The target is an Hpt domain-containing protein from Lawsonibacter, or possibly one domain of it. Its site is a mostly helical surface that mixes nonpolar side chains and glycines with polar and charged residues.

Target sequence: MEQNRWDALQNAGIDLPDALRRMAGNTELLEKFLMRFPEDDNFGILGRALDGADWDTALIAVHTLKGISGNLGMGRLCQCCCRMVEQLRAGDTAGARASYNELAGVYRALCGALKGGV

Starting minibinder, 81 residues: NAIIAFLRVIIESNDPESLRQLLELLQKLLENAEGAEQFFLFSLEYDVQDALEEGESPRDVARDLIERVTRWQKYQAAAAQ

Computed backbone of the complex, before any changes:
Amino acid sequence: MEQNRWDALQNAGIDLPDALRRMAGNTELLEKFLMRFPEDDNFGILGRALDGADWDTALIAVHTLKGISGNLGMGRLCQCCCRMVEQLRAGDTAGARASYNELAGVYRALCGALKGGV
Amino acid sequence: NAIIAFLRVIIESNDPESLRQLLELLQKLLENAEGAEQFFLFSLEYDVQDALEEGESPRDVARDLIERVTRWQKYQAAAAQ
Repeated sequence: MEQNRWDALQNAGIDLPDALRRMAGNTELLEKFLMRFPEDDNFGILGRALDGADWDTALIAVHTLKGISGNLGMGRLCQCCCRMVEQLRAGDTAGARASYNELAGVYRALCGALKGGV
Repeated sequence: NAIIAFLRVIIESNDPESLRQLLELLQKLLENAEGAEQFFLFSLEYDVQDALEEGESPRDVARDLIERVTRWQKYQAAAAQ
């Protein structure tokens, strides 16, 4: 990965040193997951499931997104996902819907940064 | 399914070493996985790493993971219809 792209992703809030440590220094694998992250449909599944009150599917999607974001050094997104997992497990479905806007904003900003490699 | 079978062994033994063995299994499965399955397995790896770092009960972790894998498999089967 080019140094200026590395710096841009870190400025977007991706903790690349932590993500690389989790992957045992495998830079190629890290780059592969980062490049494919915007293509993963868990965010889309989450939004549709919350809209449709399909709480089991919402939990699957947001818990999966939590783990993905945690491995990729996306700390703020991981925190948003963790909160929603807790809300859904507690049956706080109104809270989960209310917290979606922050999660979506963080997610979209990360995808914009990842796609913005010119 | 190899993951669910392994998780049942963890529940019975409650042995922290079995979580490390599960992590190794997940990492091997990731080598050949693609698409949605690859990202799902990637997310399970995170949960297992976190459990090892936090010193969580292997039995409790395995029960949660069985539920997670079972729900994901049901979702994938329904989506294939």

Binding has not been measured; every structure and outcome here is a computed prediction.

On the binder's third helix, Q38, F39 and F42 gather around target F33, while S43 and Y46 lie against target G67. The fourth helix reaches target T57, I60 and H63. Each trial is compared with the parent, the best design so far, and its replacements carry forward only if it ranks higher.

## Trial 1

How does E34S/F42Q/S43Y compare with the starting design?

Result: It ranks far lower, with no reliable placement on the target. Binder F42 had touched target M23, F33, I68 and L72, a nonpolar patch that probably suits glutamine poorly. Tyrosine may also be too large for the place S43 held against target T64 and G67.

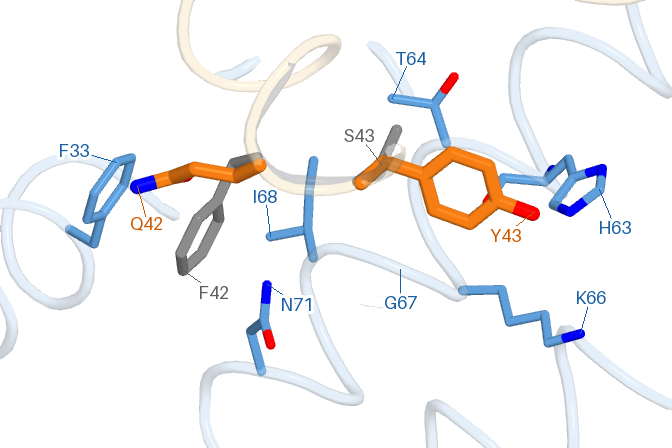
F42Q/S43Y laid onto the parent's pose near target F33, T64 and G67, with old side chains gray, new ones orange and target residues blue. In every panel, a dashed line is a polar contact in that particular model; the text follows the consensus of the predictions, so the two can differ.

## Trial 2

What happens with L30T/F39W/D64E?

Result: The design ranks higher and becomes the parent. Binder W39 keeps phenylalanine's partners, target F33, R36, F37, D40 and I68, perhaps covering them more fully. Binder T30 gains contact with target F33, and the longer E64 forms a salt bridge with target R89. Any of the three could contribute.

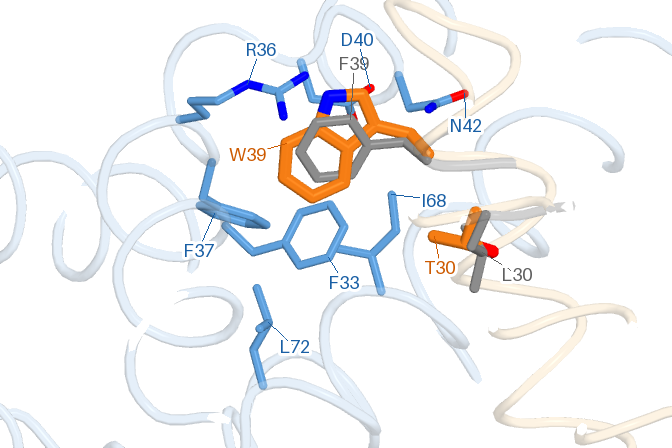
F39W and L30T with target F33, R36, F37 and I68.

## Trial 3

Where does T30A/S43N/R71Y rank?

Result: Far lower, and the complex can no longer be modelled confidently. The replaced residues had touched target F33, T64, G67 and I60. Asparagine may crowd the close approach to target G67, but there are no dependable new contacts to confirm this.

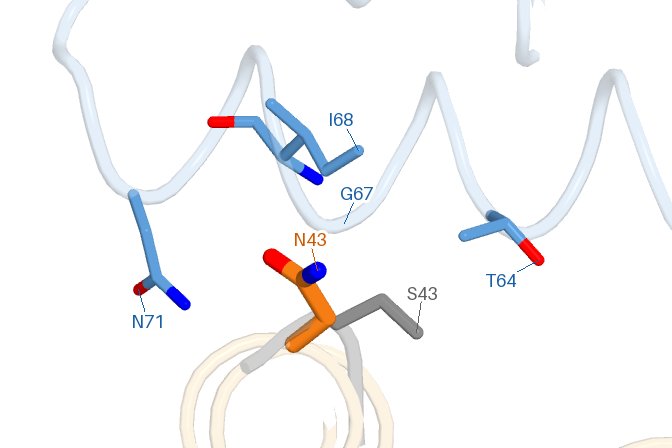
S43N beside target T64, G67, I68 and N71.

## Trial 4

What is the effect of Y46L/R68T/W72M?

Result: This variant ranks much lower. Binder L46 still covers target G67, G70 and N71 and adds K66, but loses tyrosine's contacts with target R22 and C78. Binder T68 stays on target H63, and M72 settles against target I60. Losing the broad ring may outweigh the salt bridges gained elsewhere.

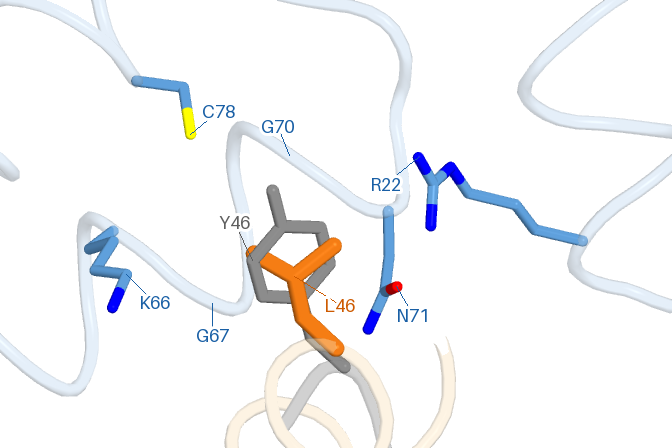
Y46L with target R22, K66, G67, G70 and C78.

## Trial 5

How does E45M/E64R/R71T fare?

Result: The rank is about the same, so the parent stays. Binder R64 loses the salt bridge to target R89, T71 keeps contact with target I60, and M45, like glutamate, only grazes target N71. Unless the effects offset each other, neither that bridge nor arginine at binder position 71 seems essential.

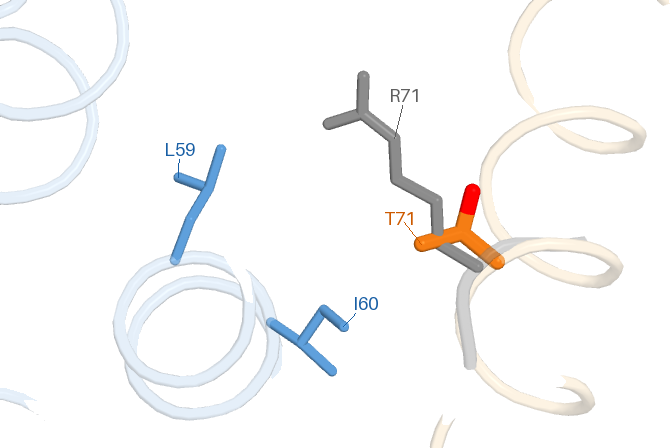
R71T beside target L59 and I60.

## Trial 6

What follows from D47N/R68Q/W72M?

Result: A far lower rank. Binder N47 and Q68 each gain a hydrogen bond to target H63, and M72 meets target I60 more fully than tryptophan did. These contacts do not explain the drop, and they show that added hydrogen bonds need not raise a design's rank.

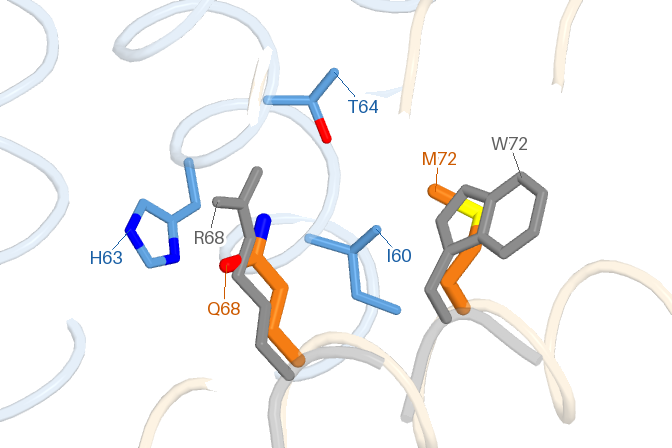
R68Q/W72M with target I60, H63 and T64.

## Trial 7

How does Q27R/Q38E/A79K compare with the parent?

Result: It ranks higher and is carried forward. Binder E38 stays against target F33 and adds a salt bridge to target R36, which neutral glutamine cannot make. Binder R27 hydrogen-bonds to the backbone of target R22, which Q27 only brushed. Binder K79 has no lasting target contact, so the other two are likelier contributors.

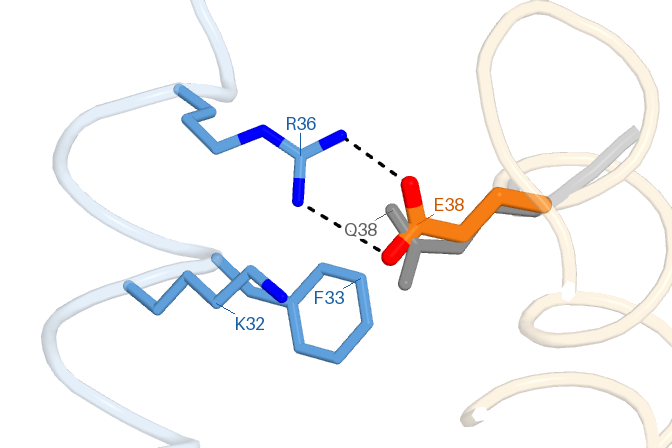
Q38E beside target K32, F33 and R36.

## Trial 8

What does F42Y/E53H/R68H do?

Result: The design ranks lower. Binder Y42 keeps phenylalanine's contacts but brings a hydroxyl to a largely nonpolar patch, a possible cost. Binder H53 loses the salt bridge E53 made with target R21, and binder R27 loses its backbone bond. New contacts, including binder H68 against target I60, apparently do not compensate.

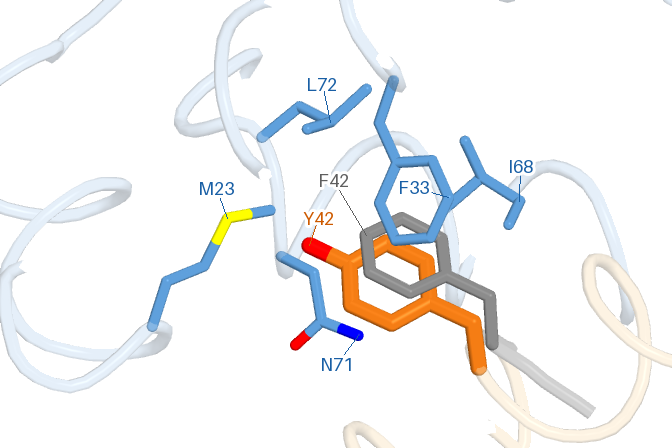
F42Y among target M23, F33, I68 and L72.

## Trial 9

Where does F42Y/E64Q/R71Y stand?

Result: It ranks much lower. Here binder Y42 loses target I68 and L72, suggesting that the ring sits less well. Binder Y71 gains a hydrogen bond to target T57, but Q64 cannot form the salt bridge to target R89, and the bridge to target R21 also disappears.

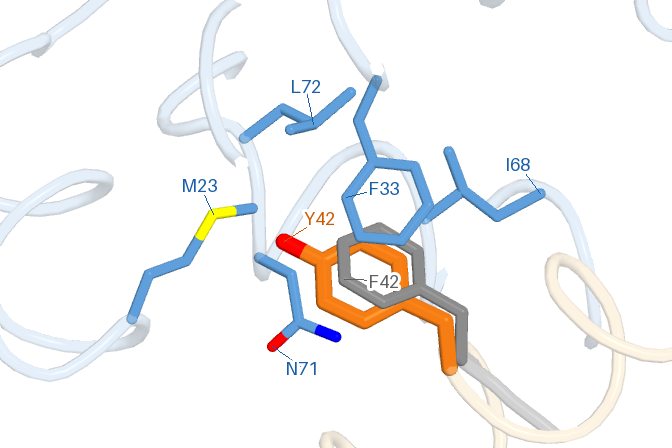
F42Y with target F33, I68, N71 and L72.

## Trial 10

What happens with E38G/S43A/E64D?

Result: The variant ranks lower. Binder G38 gives up both target F33 and R36, and glycine may also destabilize the helix. The shorter binder D64 no longer reaches target R89. Binder A43 preserves serine's contacts with target T64 and G67, making it the least obvious cause.

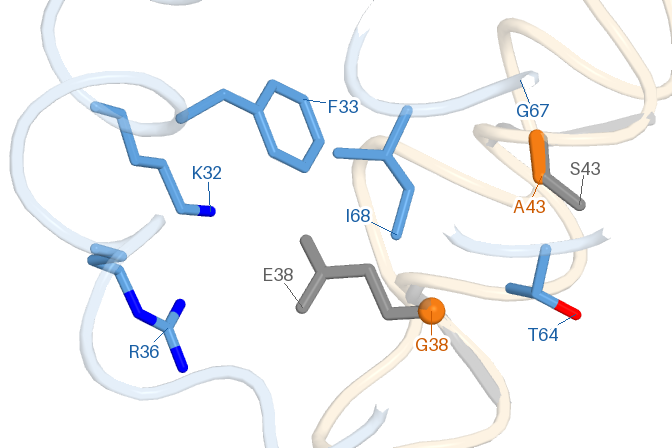
S43A and E38G with target F33, R36, T64 and G67.

## Trial 11

How does E38I/D47E/Y75I fare?

Result: Its rank is far lower. Binder I38 still touches target F33 but cannot pair with the charge of target R36. Binder I75 keeps target T57 and I60, though perhaps with less surface than tyrosine. These changes may outweigh the hydrogen bond binder E47 gains to target H63.

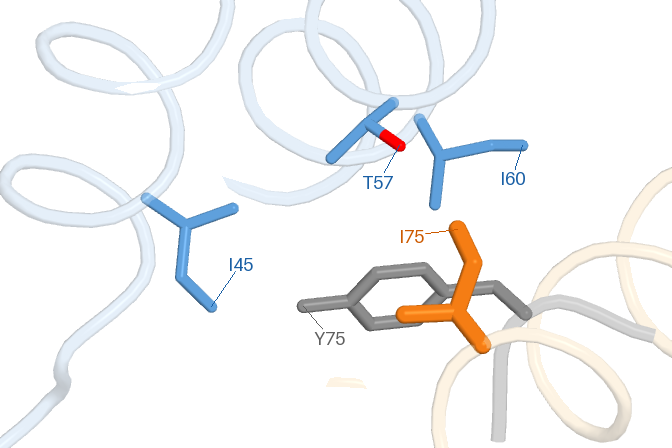
Y75I near target I45, T57 and I60.

## Trial 12

What is the effect of F42I/E53L/R71N?

Result: The design ranks much lower. Binder I42 retains target F33 and N71 but loses M23, I68 and L72, suggesting that a short branched chain cannot fill the ring's space. Binder L53 also drops the bridge to target R21, while the new asparagine stays on target I60.

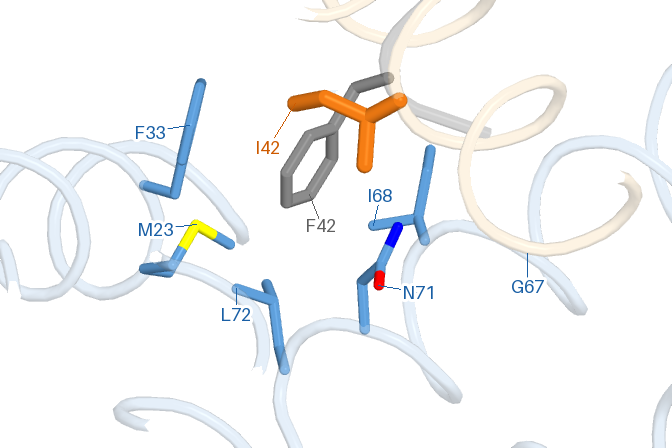
F42I among target M23, F33, I68 and L72.

## Trial 13

Where does S43N/E53L/Y75K rank?

Result: Far lower, and the binder shifts on the target. Binder residue 43 leaves target T64 and G67 for I68 and N71, and binder K75 trades target T57 and I60 for a salt bridge with target D41. The bridge to target R21 is lost. Both trials containing S43N disturb the placement, suggesting that asparagine is too large here.

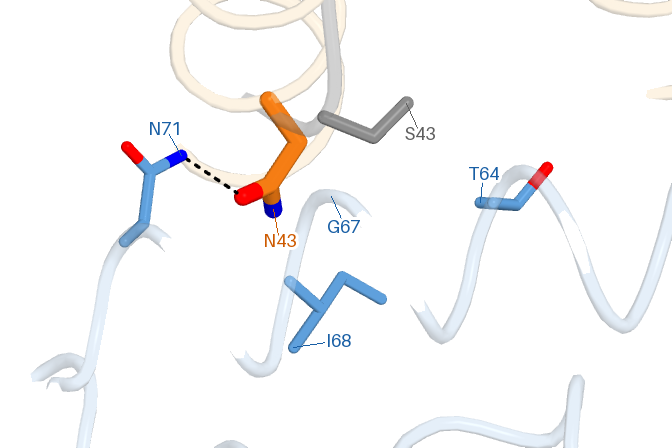
S43N with target T64, G67, I68 and N71.

## Trial 14

What follows from W39L/F42L/E53V?

Result: A much lower rank. Binder L39 loses target F37, binder L42 loses target M23 and I68, and binder V53 forfeits the bridge to target R21. Leucine is nonpolar but seems too small to replace these rings, although the lost charge may matter too.

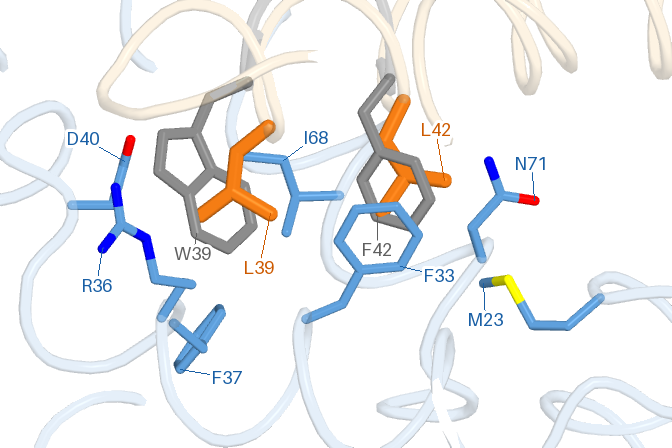
W39L/F42L with target M23, F33, F37 and I68.

## Trial 15

How does I10A/F42Y/R71V compare?

Result: It ranks far lower. Binder Y42 and V71 keep their predecessors' contacts, and only the backbone bond to target R22 is lost, so the contacts explain little. Binder position 10 makes no steady target contact, but alanine there might weaken the fold. Every variant with F42Y ranks lower, though none tests it alone.

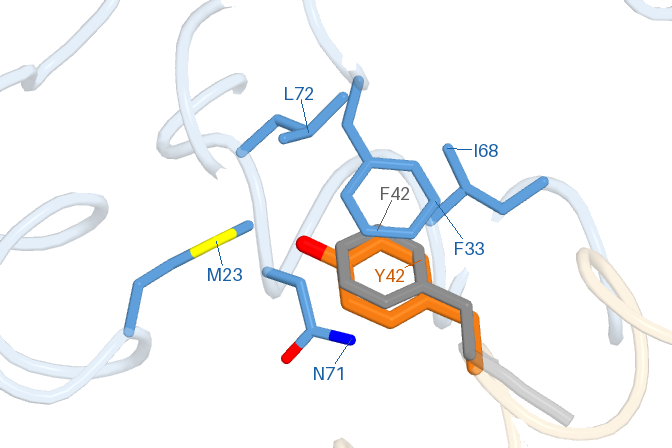
F42Y beside target M23, F33, N71 and L72.

## Trial 16

What does T30D/E38D/R68E do?

Result: This design ranks much lower. Binder D38 keeps the bridge to target R36 but loses target F33, which binder residue 30 only skims before and after. Binder E68 stays on target H63 and adds a bridge to target R89. Lost packing, or extra negative charge near the target's F33 ring, may be responsible.

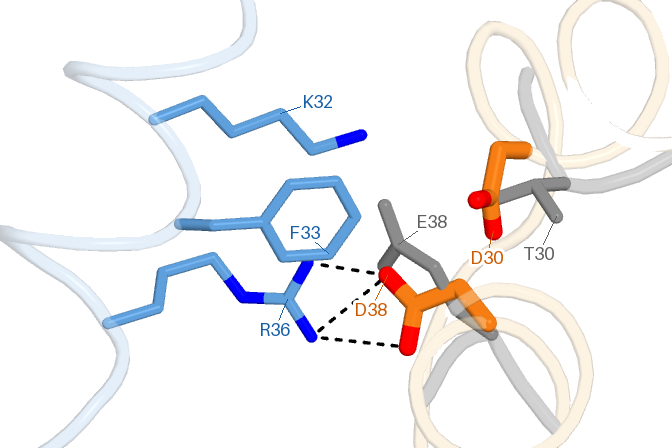
E38D and T30D near target K32, F33 and R36.

## Trial 17

What happens with S43L/E45T/Q49W?

Result: The variant ranks far lower, and no dependable binding arrangement emerges. Binder E45 and Q49 had only marginal target contacts, whereas S43 rested against target T64 and G67. Crowding by leucine is a plausible cause, consistent with the other enlargements at that position.

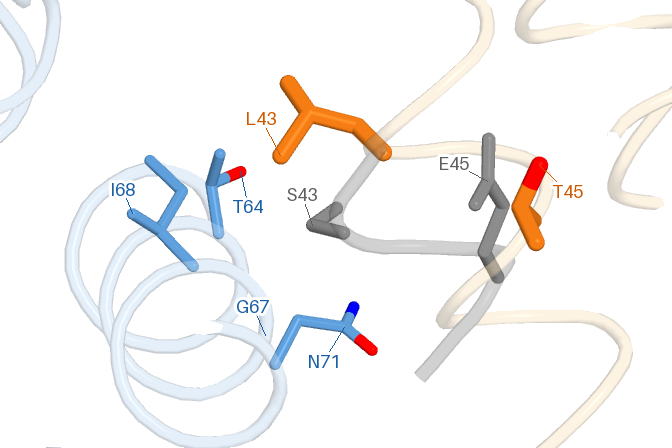
S43L/E45T with target T64, G67, I68 and N71.

## The final design

The best design comes from trial 7 and carries Q27R/L30T/Q38E/F39W/D64E/A79K. It ranks far higher than the start, and its interface is predicted with confidence.

Final sequence: NAIIAFLRVIIESNDPESLRQLLELLRKLTENAEGAEEWFLFSLEYDVQDALEEGESPRDVARELIERVTRWQKYQAAKAQ

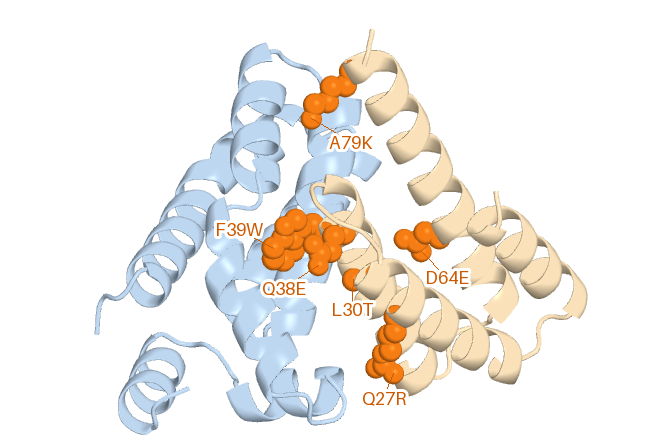
The whole final complex, with the target pale blue, the binder pale orange and side chains that differ from the start as orange spheres.

Because replacements always come in groups, preferences at single positions are inferences. The predictions favor an aromatic face on the binder's third helix: W39 against target F33 and F37, F42 against target M23, I68 and L72, and Y46 over target G67 and G70. Among these rings, they favor a small residue such as serine at binder position 43.

Around this core, the favored design pairs binder E38 with target R36, binder E53 with target R21, and binder R27 with the backbone of target R22. It keeps binder R68 on target H63 and binder Y75 on target T57 and I60. Binder positions 64 and 71 appear more tolerant.

The predictions disfavor enlarging binder residue 43, exchanging the interface rings for aliphatic chains, adding a hydroxyl at binder position 42, and giving up the glutamates at binder positions 38 and 53, even when new polar contacts form elsewhere.